The starting design was a 92-residue minibinder that laid two helices across the strands and loops of a bacterial OsmC-like protein.

Target sequence: MSISNFSINGSSINATLYQGRSRQFNFLVDEPHELGGQDLASNPVEYLLAGYAGCLNVVINLVAKELGVKIYDMKININGNIDAAKFLGHSDETRAGFQSLDVDINFVTNATQESIDFLLKNVKKRCPINDNLSNETPIHYHIHKSSYKEEVHA

Starting binder sequence: QKLTPKEEYAQFLKVAERLAIVAPEAVEYHGGDLDVAREKMEFALNFFGERYKNNPKAQEVIAEMMDAVRNAKDFPKEMEKIYLRHAKAFYQ

The two are predicted to dock like this:
Amino acid sequence: MSISNFSINGSSINATLYQGRSRQFNFLVDEPHELGGQDLASNPVEYLLAGYAGCLNVVINLVAKELGVKIYDMKININGNIDAAKFLGHSDETRAGFQSLDVDINFVTNATQESIDFLLKNVKKRCPINDNLSNETPIHYHIHKSSYKEEVHA
Amino acid sequence: QKLTPKEEYAQFLKVAERLAIVAPEAVEYHGGDLDVAREKMEFALNFFGERYKNNPKAQEVIAEMMDAVRNAKDFPKEMEKIYLRHAKAFYQ
């Protein structure tokens, strides 16, 4: 049994624009104008959905190959709603995260519906991102601070 | 759909405008530390330089803005001037 490590690192460019790196790949994260950003990149929750769709693509193809199920022209679309009130600090009445997610998967296949149902059952169990979204994941925060020279307002 | 070079450059000019807005925001966010703000803007300019690497007009603007970030005392102001000049030339 082996444990694999995955990580990103990065820092703020400004209050909404974040620069990040995973291995040799650079990425930016921003917010749309209506959320105070400059719309220079996808926002944080869009990146979450992108990771989920990418993981589903990998796992669906992996399991389909194991089962001898041939799939063509696969499209994965994910939609969800967030009530921004808690995120913005205007209310505590609704959760901050997605209230639910709708995953739409379309493809061409000659496989039976029974085979597709079995495929999906296995994908749900084996997709790491599906597991993280469906179950709690322990999160540990380690904060390290340094002092700075205090800015004087005019 | 695939963008023509002119359409791609128009898209890039919108990015350039926003980078010119981000520059002073980065300076303020980092407490007026110009060296830190320059480093952050270099990252962003390199990122979009790669995205538009096959567009010579975009590369010209990126190079000018990179020079401003590295060498100008008031690099956010210089970035704004660079954007406005190229946008004016394009939209004339």

Binder helix 1, from Arg18 to His30, met mainly the target's Ser12 to Ala15, Leu17, Gln38 and Leu40. On helix 2, Lys40 hydrogen-bonded to target Ser11, while Phe43, Phe47 and Phe48 covered a patch formed by the target's Gln19, Asn26, Phe27, Leu28 and Leu40. All structures and outcomes described here were computed, not measured. Every change was made to the binder, and each variant was built on and compared with the running best.

The predicted outcome of p.Arg18Lys + p.Glu25Asn was a more stable complex. Lys18 kept arginine's packing against target Gln38 and Leu40 and added a hydrogen bond to the backbone of target Asp39. Asn25 retained the hydrogen bond to target Asn14 but gave up the one to Gln38. The new backbone bond may have helped, although the two contributions could not be separated. Both changes were carried forward.

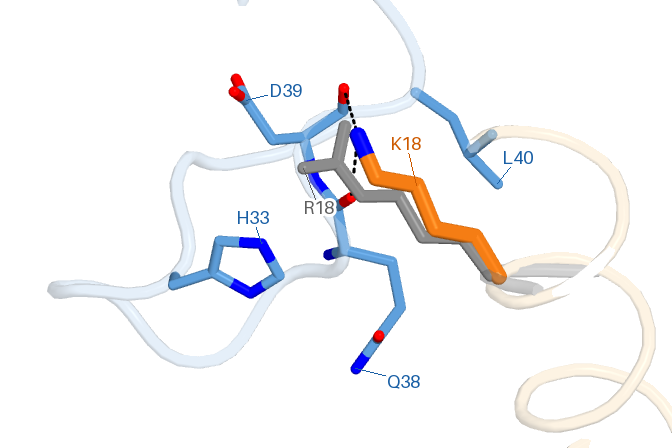
The p.Arg18Lys site near target Gln38, Asp39 and Leu40, with the old side chain in gray, the new one in orange and target residues in blue. The close-ups each come from a single predicted structure, whose polar contacts are dashed; the text counts only contacts that most of the models share.

With p.Asn25Asp + p.Phe48His in place, the binder was predicted to underperform the running best. Asp25 still hydrogen-bonded to target Asn14 but no longer packed against it. His48 bonded to the backbone of target Leu40 and lost phenylalanine's contact with target Leu28, while binder Leu19 came to touch Leu40. A polar ring may have been a poor partner for two leucines, though the new charge at position 25 could also have mattered.

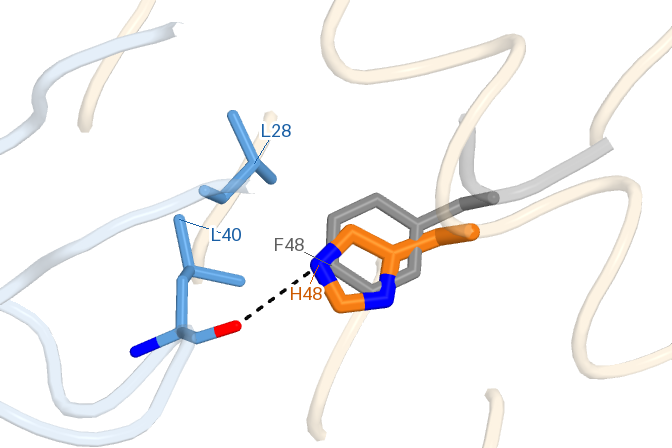
The p.Phe48His site beside target Leu28 and Leu40.

The change p.Ala44Leu brought an improvement in predicted binding. Alanine had only grazed target Ile13, whereas leucine reached Ile13, Leu17 and Leu28. Filling the space among these hydrophobic side chains probably outweighed two losses elsewhere: the packing of binder Ala26 on target Ile13, and the bond from binder His30 to the backbone of target Ser12. Leu44 joined the running best.

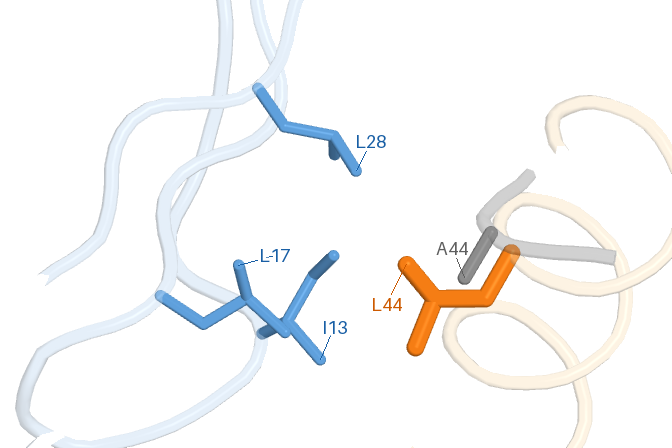
The p.Ala44Leu site among target Ile13, Leu17 and Leu28.

For p.Phe47Tyr, predicted binding stayed about where it was. Tyrosine maintained the packing on target Asn26 and Leu28, lost that on Phe27, and formed no hydrogen bond to the target. The aromatic ring common to both residues seemed sufficient, and Phe47 was retained.

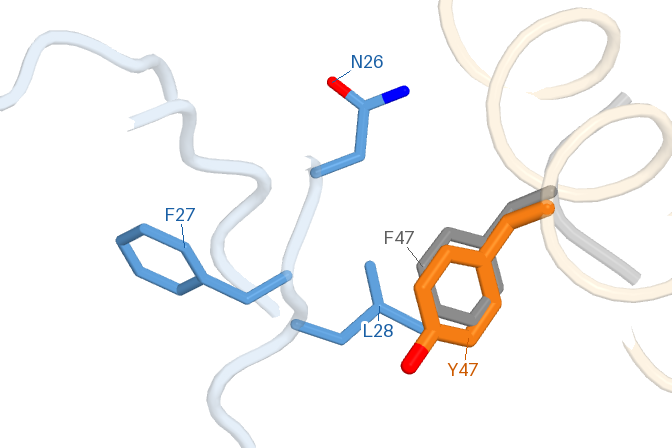
The p.Phe47Tyr site beside target Asn26, Phe27 and Leu28.

The computed effect of p.Phe48Trp was to destabilize the complex. Tryptophan touched target Leu28 and Leu40 just as phenylalanine had, so the contacts did not explain the decline. Its larger ring may simply have fitted less well.

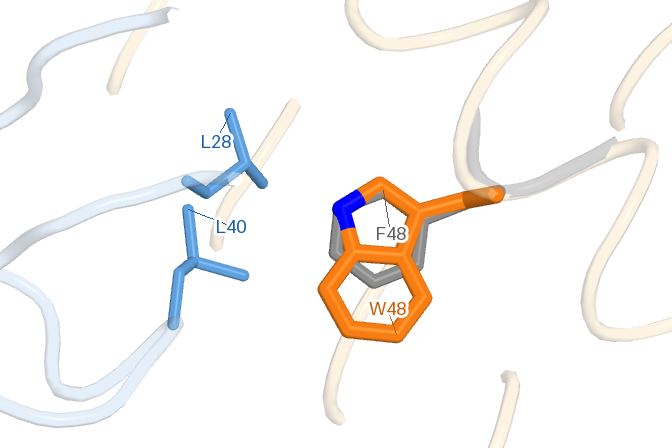
The p.Phe48Trp site next to target Leu28 and Leu40.

Carrying p.Lys18Asn + p.Lys40Glu, the binder fell far behind the running best in predicted binding. It could not be placed on the target with confidence, leaving only the former contacts to interpret. Lys18 had reached the backbone of target Asp39, and Lys40 had bonded to target Ser11 and the Ser12 backbone while lying against Ile13. Asparagine is shorter than lysine, and glutamate reverses the charge and normally cannot donate hydrogen bonds, so either change could have removed an anchor.

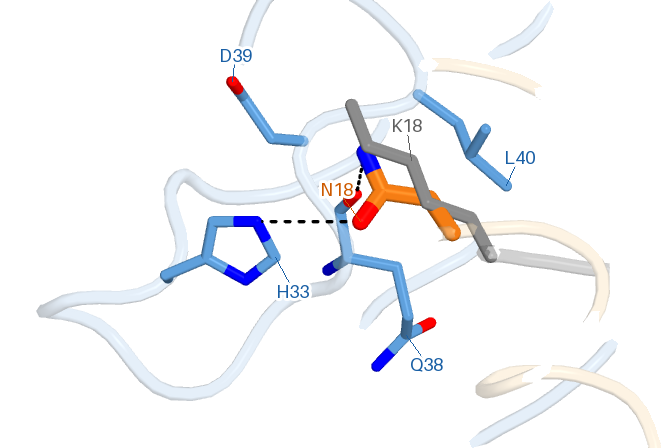
The p.Lys18Asn site near target Gln38, Asp39 and Leu40.

The pair p.Ala10Glu + p.Pro24Val produced essentially no change in predicted binding. Neither helix 1 position made lasting contact with the target before or after, which probably explained the tolerance. The pair was not kept.

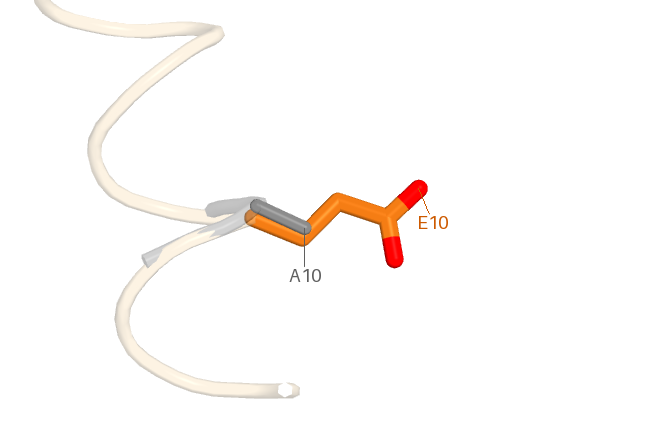
The p.Ala10Glu site, with no target residue close enough to be drawn.

With p.Phe43Ile + p.Leu44Tyr, predicted binding became much worse, and no reliable bound arrangement emerged. Phe43 had lain across target Gln19, Asn26 and Leu28, and Leu44 against target Ile13, Leu17 and Leu28. Isoleucine lacks the broad face of a ring, while tyrosine may have been too bulky or polar for the leucine's site. Either could have disrupted the packing.

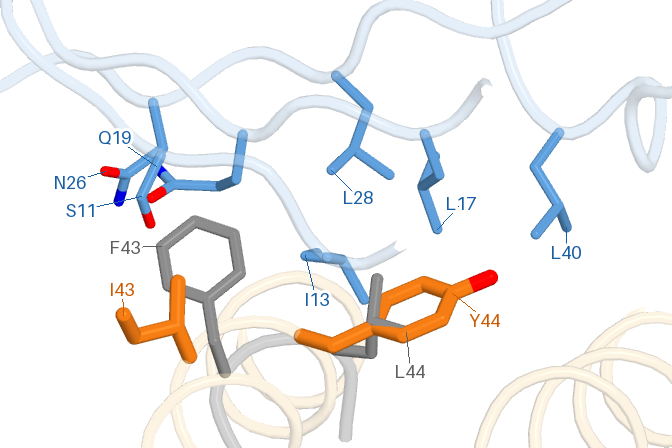
The p.Phe43Ile + p.Leu44Tyr sites near target Ile13, Leu17, Gln19, Asn26 and Leu28.

The modelled outcome of p.Tyr29Glu + p.Phe48Ala was a sharply destabilized complex whose geometry was uncertain. Tyr29 had covered target Ser12, Asn14 and Ala15, and Phe48 had covered target Leu28 and Leu40. Replacing these rings with a charged chain and a methyl group presumably stripped packing from two separate parts of the interface.

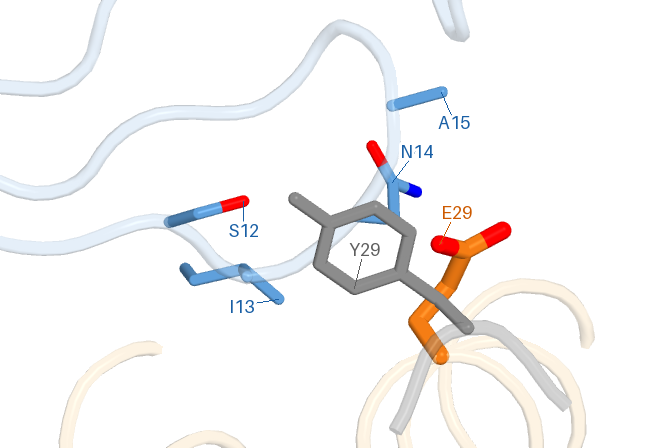
The p.Tyr29Glu site beside target Ser12, Ile13, Asn14 and Ala15.

A binder bearing p.Asn25Gln + p.Leu44Ala was expected to bind less well than the running best. Gln25 preserved the hydrogen bond to target Asn14, but Ala44 left target Leu17 and Leu28 and scarcely reached Ile13. Binder Ile21, Ala26 and His30 regained contacts with target Gln38, Ile13 and Ser12, respectively, without making up the difference. Because leucine alone had earlier helped, its removal was the likelier cause.

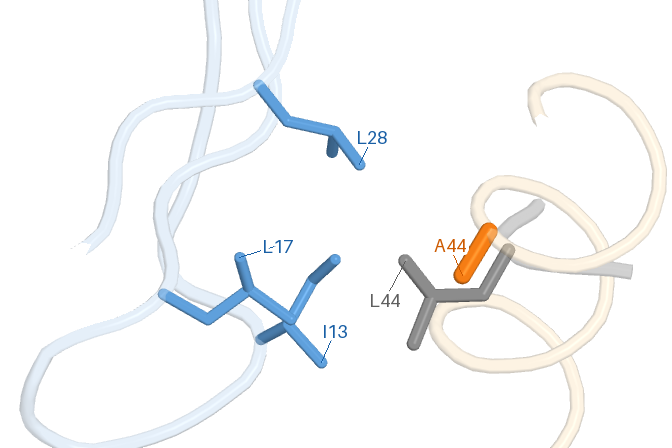
The p.Leu44Ala site facing target Ile13, Leu17 and Leu28.

Introducing p.Lys18Gly + p.Asp33Val led to a large decline in predicted binding, with no dependable placement of the binder. Glycine could not reproduce Lys18's contacts with target Gln38, Asp39 and Leu40, and it also tends to weaken helices. Asp33 lay in a binder loop without steady target contact, so the lysine was the more obvious loss, although valine might have disturbed that loop.

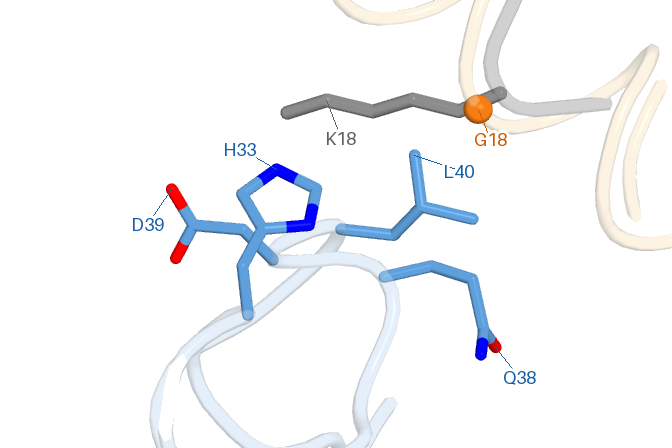
The p.Lys18Gly site near target Gln38, Asp39 and Leu40.

In the case of p.His30Leu, predicted binding got worse. His30 had hydrogen-bonded to the backbone of target Ile13, whereas leucine, which has no polar side-chain group, made no persistent target contact. This single change suggested that the backbone bond was useful.

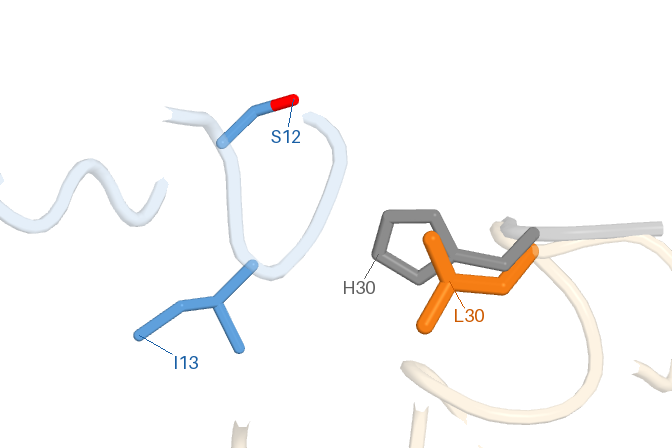
The p.His30Leu site beside target Ser12 and Ile13.

The predicted result of p.Ala26Phe + p.Lys40Val was a far less stable complex. Phe26 packed on target Ile13, Asn14 and Leu17, where alanine had hardly made contact. Val40 still touched target Ile13 but lost lysine's hydrogen bonds to Ser11 and Ser12. Binder Val22 also left target Leu17, and binder Phe43 left target Leu28. The missing bonds, crowding by the new ring, or both may have been responsible.

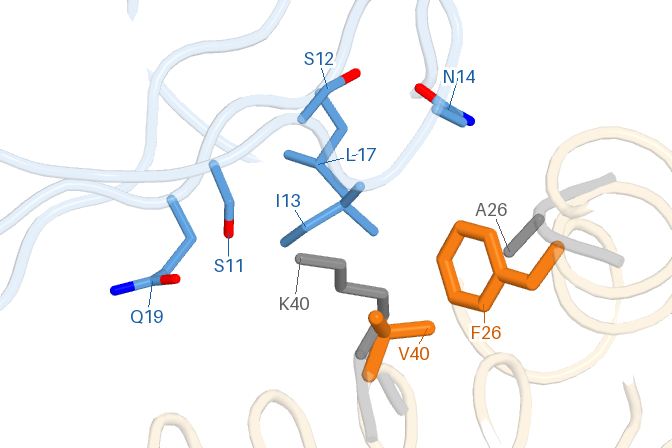
The p.Ala26Phe + p.Lys40Val sites near target Ser11, Ser12, Ile13, Asn14 and Leu17.

With p.Tyr29His + p.His30Tyr, the binder appeared in the models to bind less well than the running best. His29 hydrogen-bonded to target Ser12 but packed only on Asn14, where tyrosine had also covered Ser12 and Ala15. Tyr30 bonded to the target backbone at Ser12 instead of Ile13, and binder Phe47 lost target Phe27. The new bonds apparently did not repay the lost contacts.

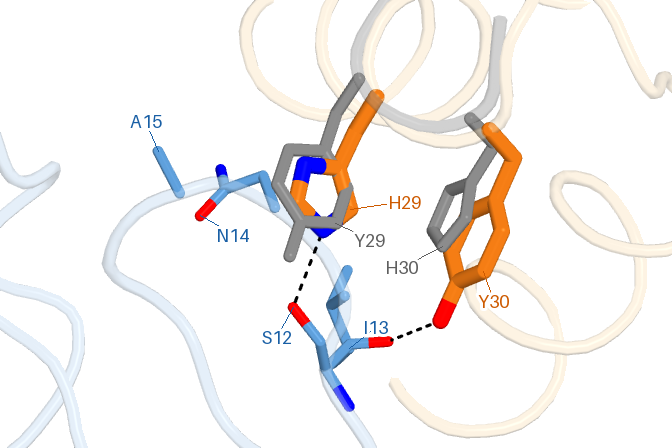
The p.Tyr29His + p.His30Tyr sites along target Ser12, Ile13, Asn14 and Ala15.

The combination p.Ala26Ile + p.Phe43Trp gave an improvement in computed binding. Ile26 packed against target Ile13, which alanine had only brushed. Trp43 kept phenylalanine's contacts with target Gln19, Asn26 and Leu28 and extended to Ile13. Binder Lys40 gained a hydrogen bond to target Gln19, while binder Leu44 lost target Leu17. Fuller burial of Ile13 was a plausible explanation, though neither change was tested alone. Both were carried forward.

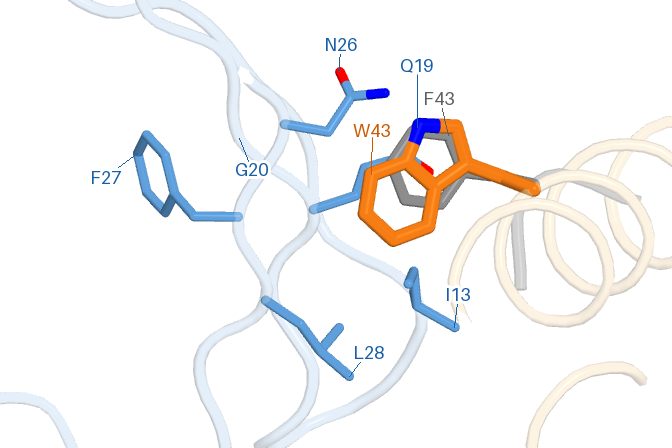
The p.Phe43Trp site near target Ile13, Gln19, Asn26 and Leu28.

The best design overall therefore carried p.Arg18Lys + p.Glu25Asn + p.Ala26Ile + p.Phe43Trp + p.Ala44Leu. It had a confidently modelled interface and was predicted to bind far better than the starting design.

Final binder sequence: QKLTPKEEYAQFLKVAEKLAIVAPNIVEYHGGDLDVAREKMEWLLNFFGERYKNNPKAQEVIAEMMDAVRNAKDFPKEMEKIYLRHAKAFYQ

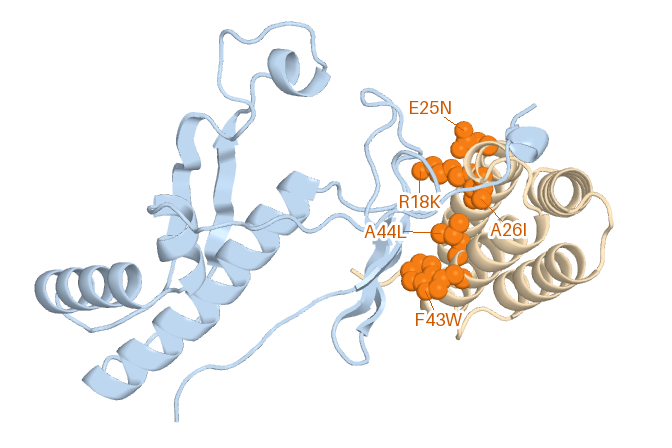
The whole final complex, with the target in pale blue, the binder in pale orange and side chains that differ from the start as orange spheres.

The predictions favored close hydrophobic packing around target Ile13 and Leu28. On the binder, this meant leucine at 44, isoleucine at 26 paired with tryptophan at 43, phenylalanine or tyrosine at 47, and phenylalanine at 48 against target Leu28 and Leu40. Binder Tyr29 covered the target's Ser12 to Ala15 stretch. Around this packing, the favored binder side chains were polar: Lys18 for the backbone of target Asp39, Asn25 for target Asn14, His30 for the backbone of target Ile13, and Lys40 for target Ser11, Ser12 and Gln19. Binder positions 10 and 24 tolerated the changes tried.

The predictions argued against tryptophan at binder position 48, leucine at 30 and alanine at 44. With less certainty, because these changes came in pairs, they also disfavored replacing either lysine, losing the ring at 43 or 48, placing histidine at 48, giving up Tyr29, or placing phenylalanine at 26 or tyrosine at 44.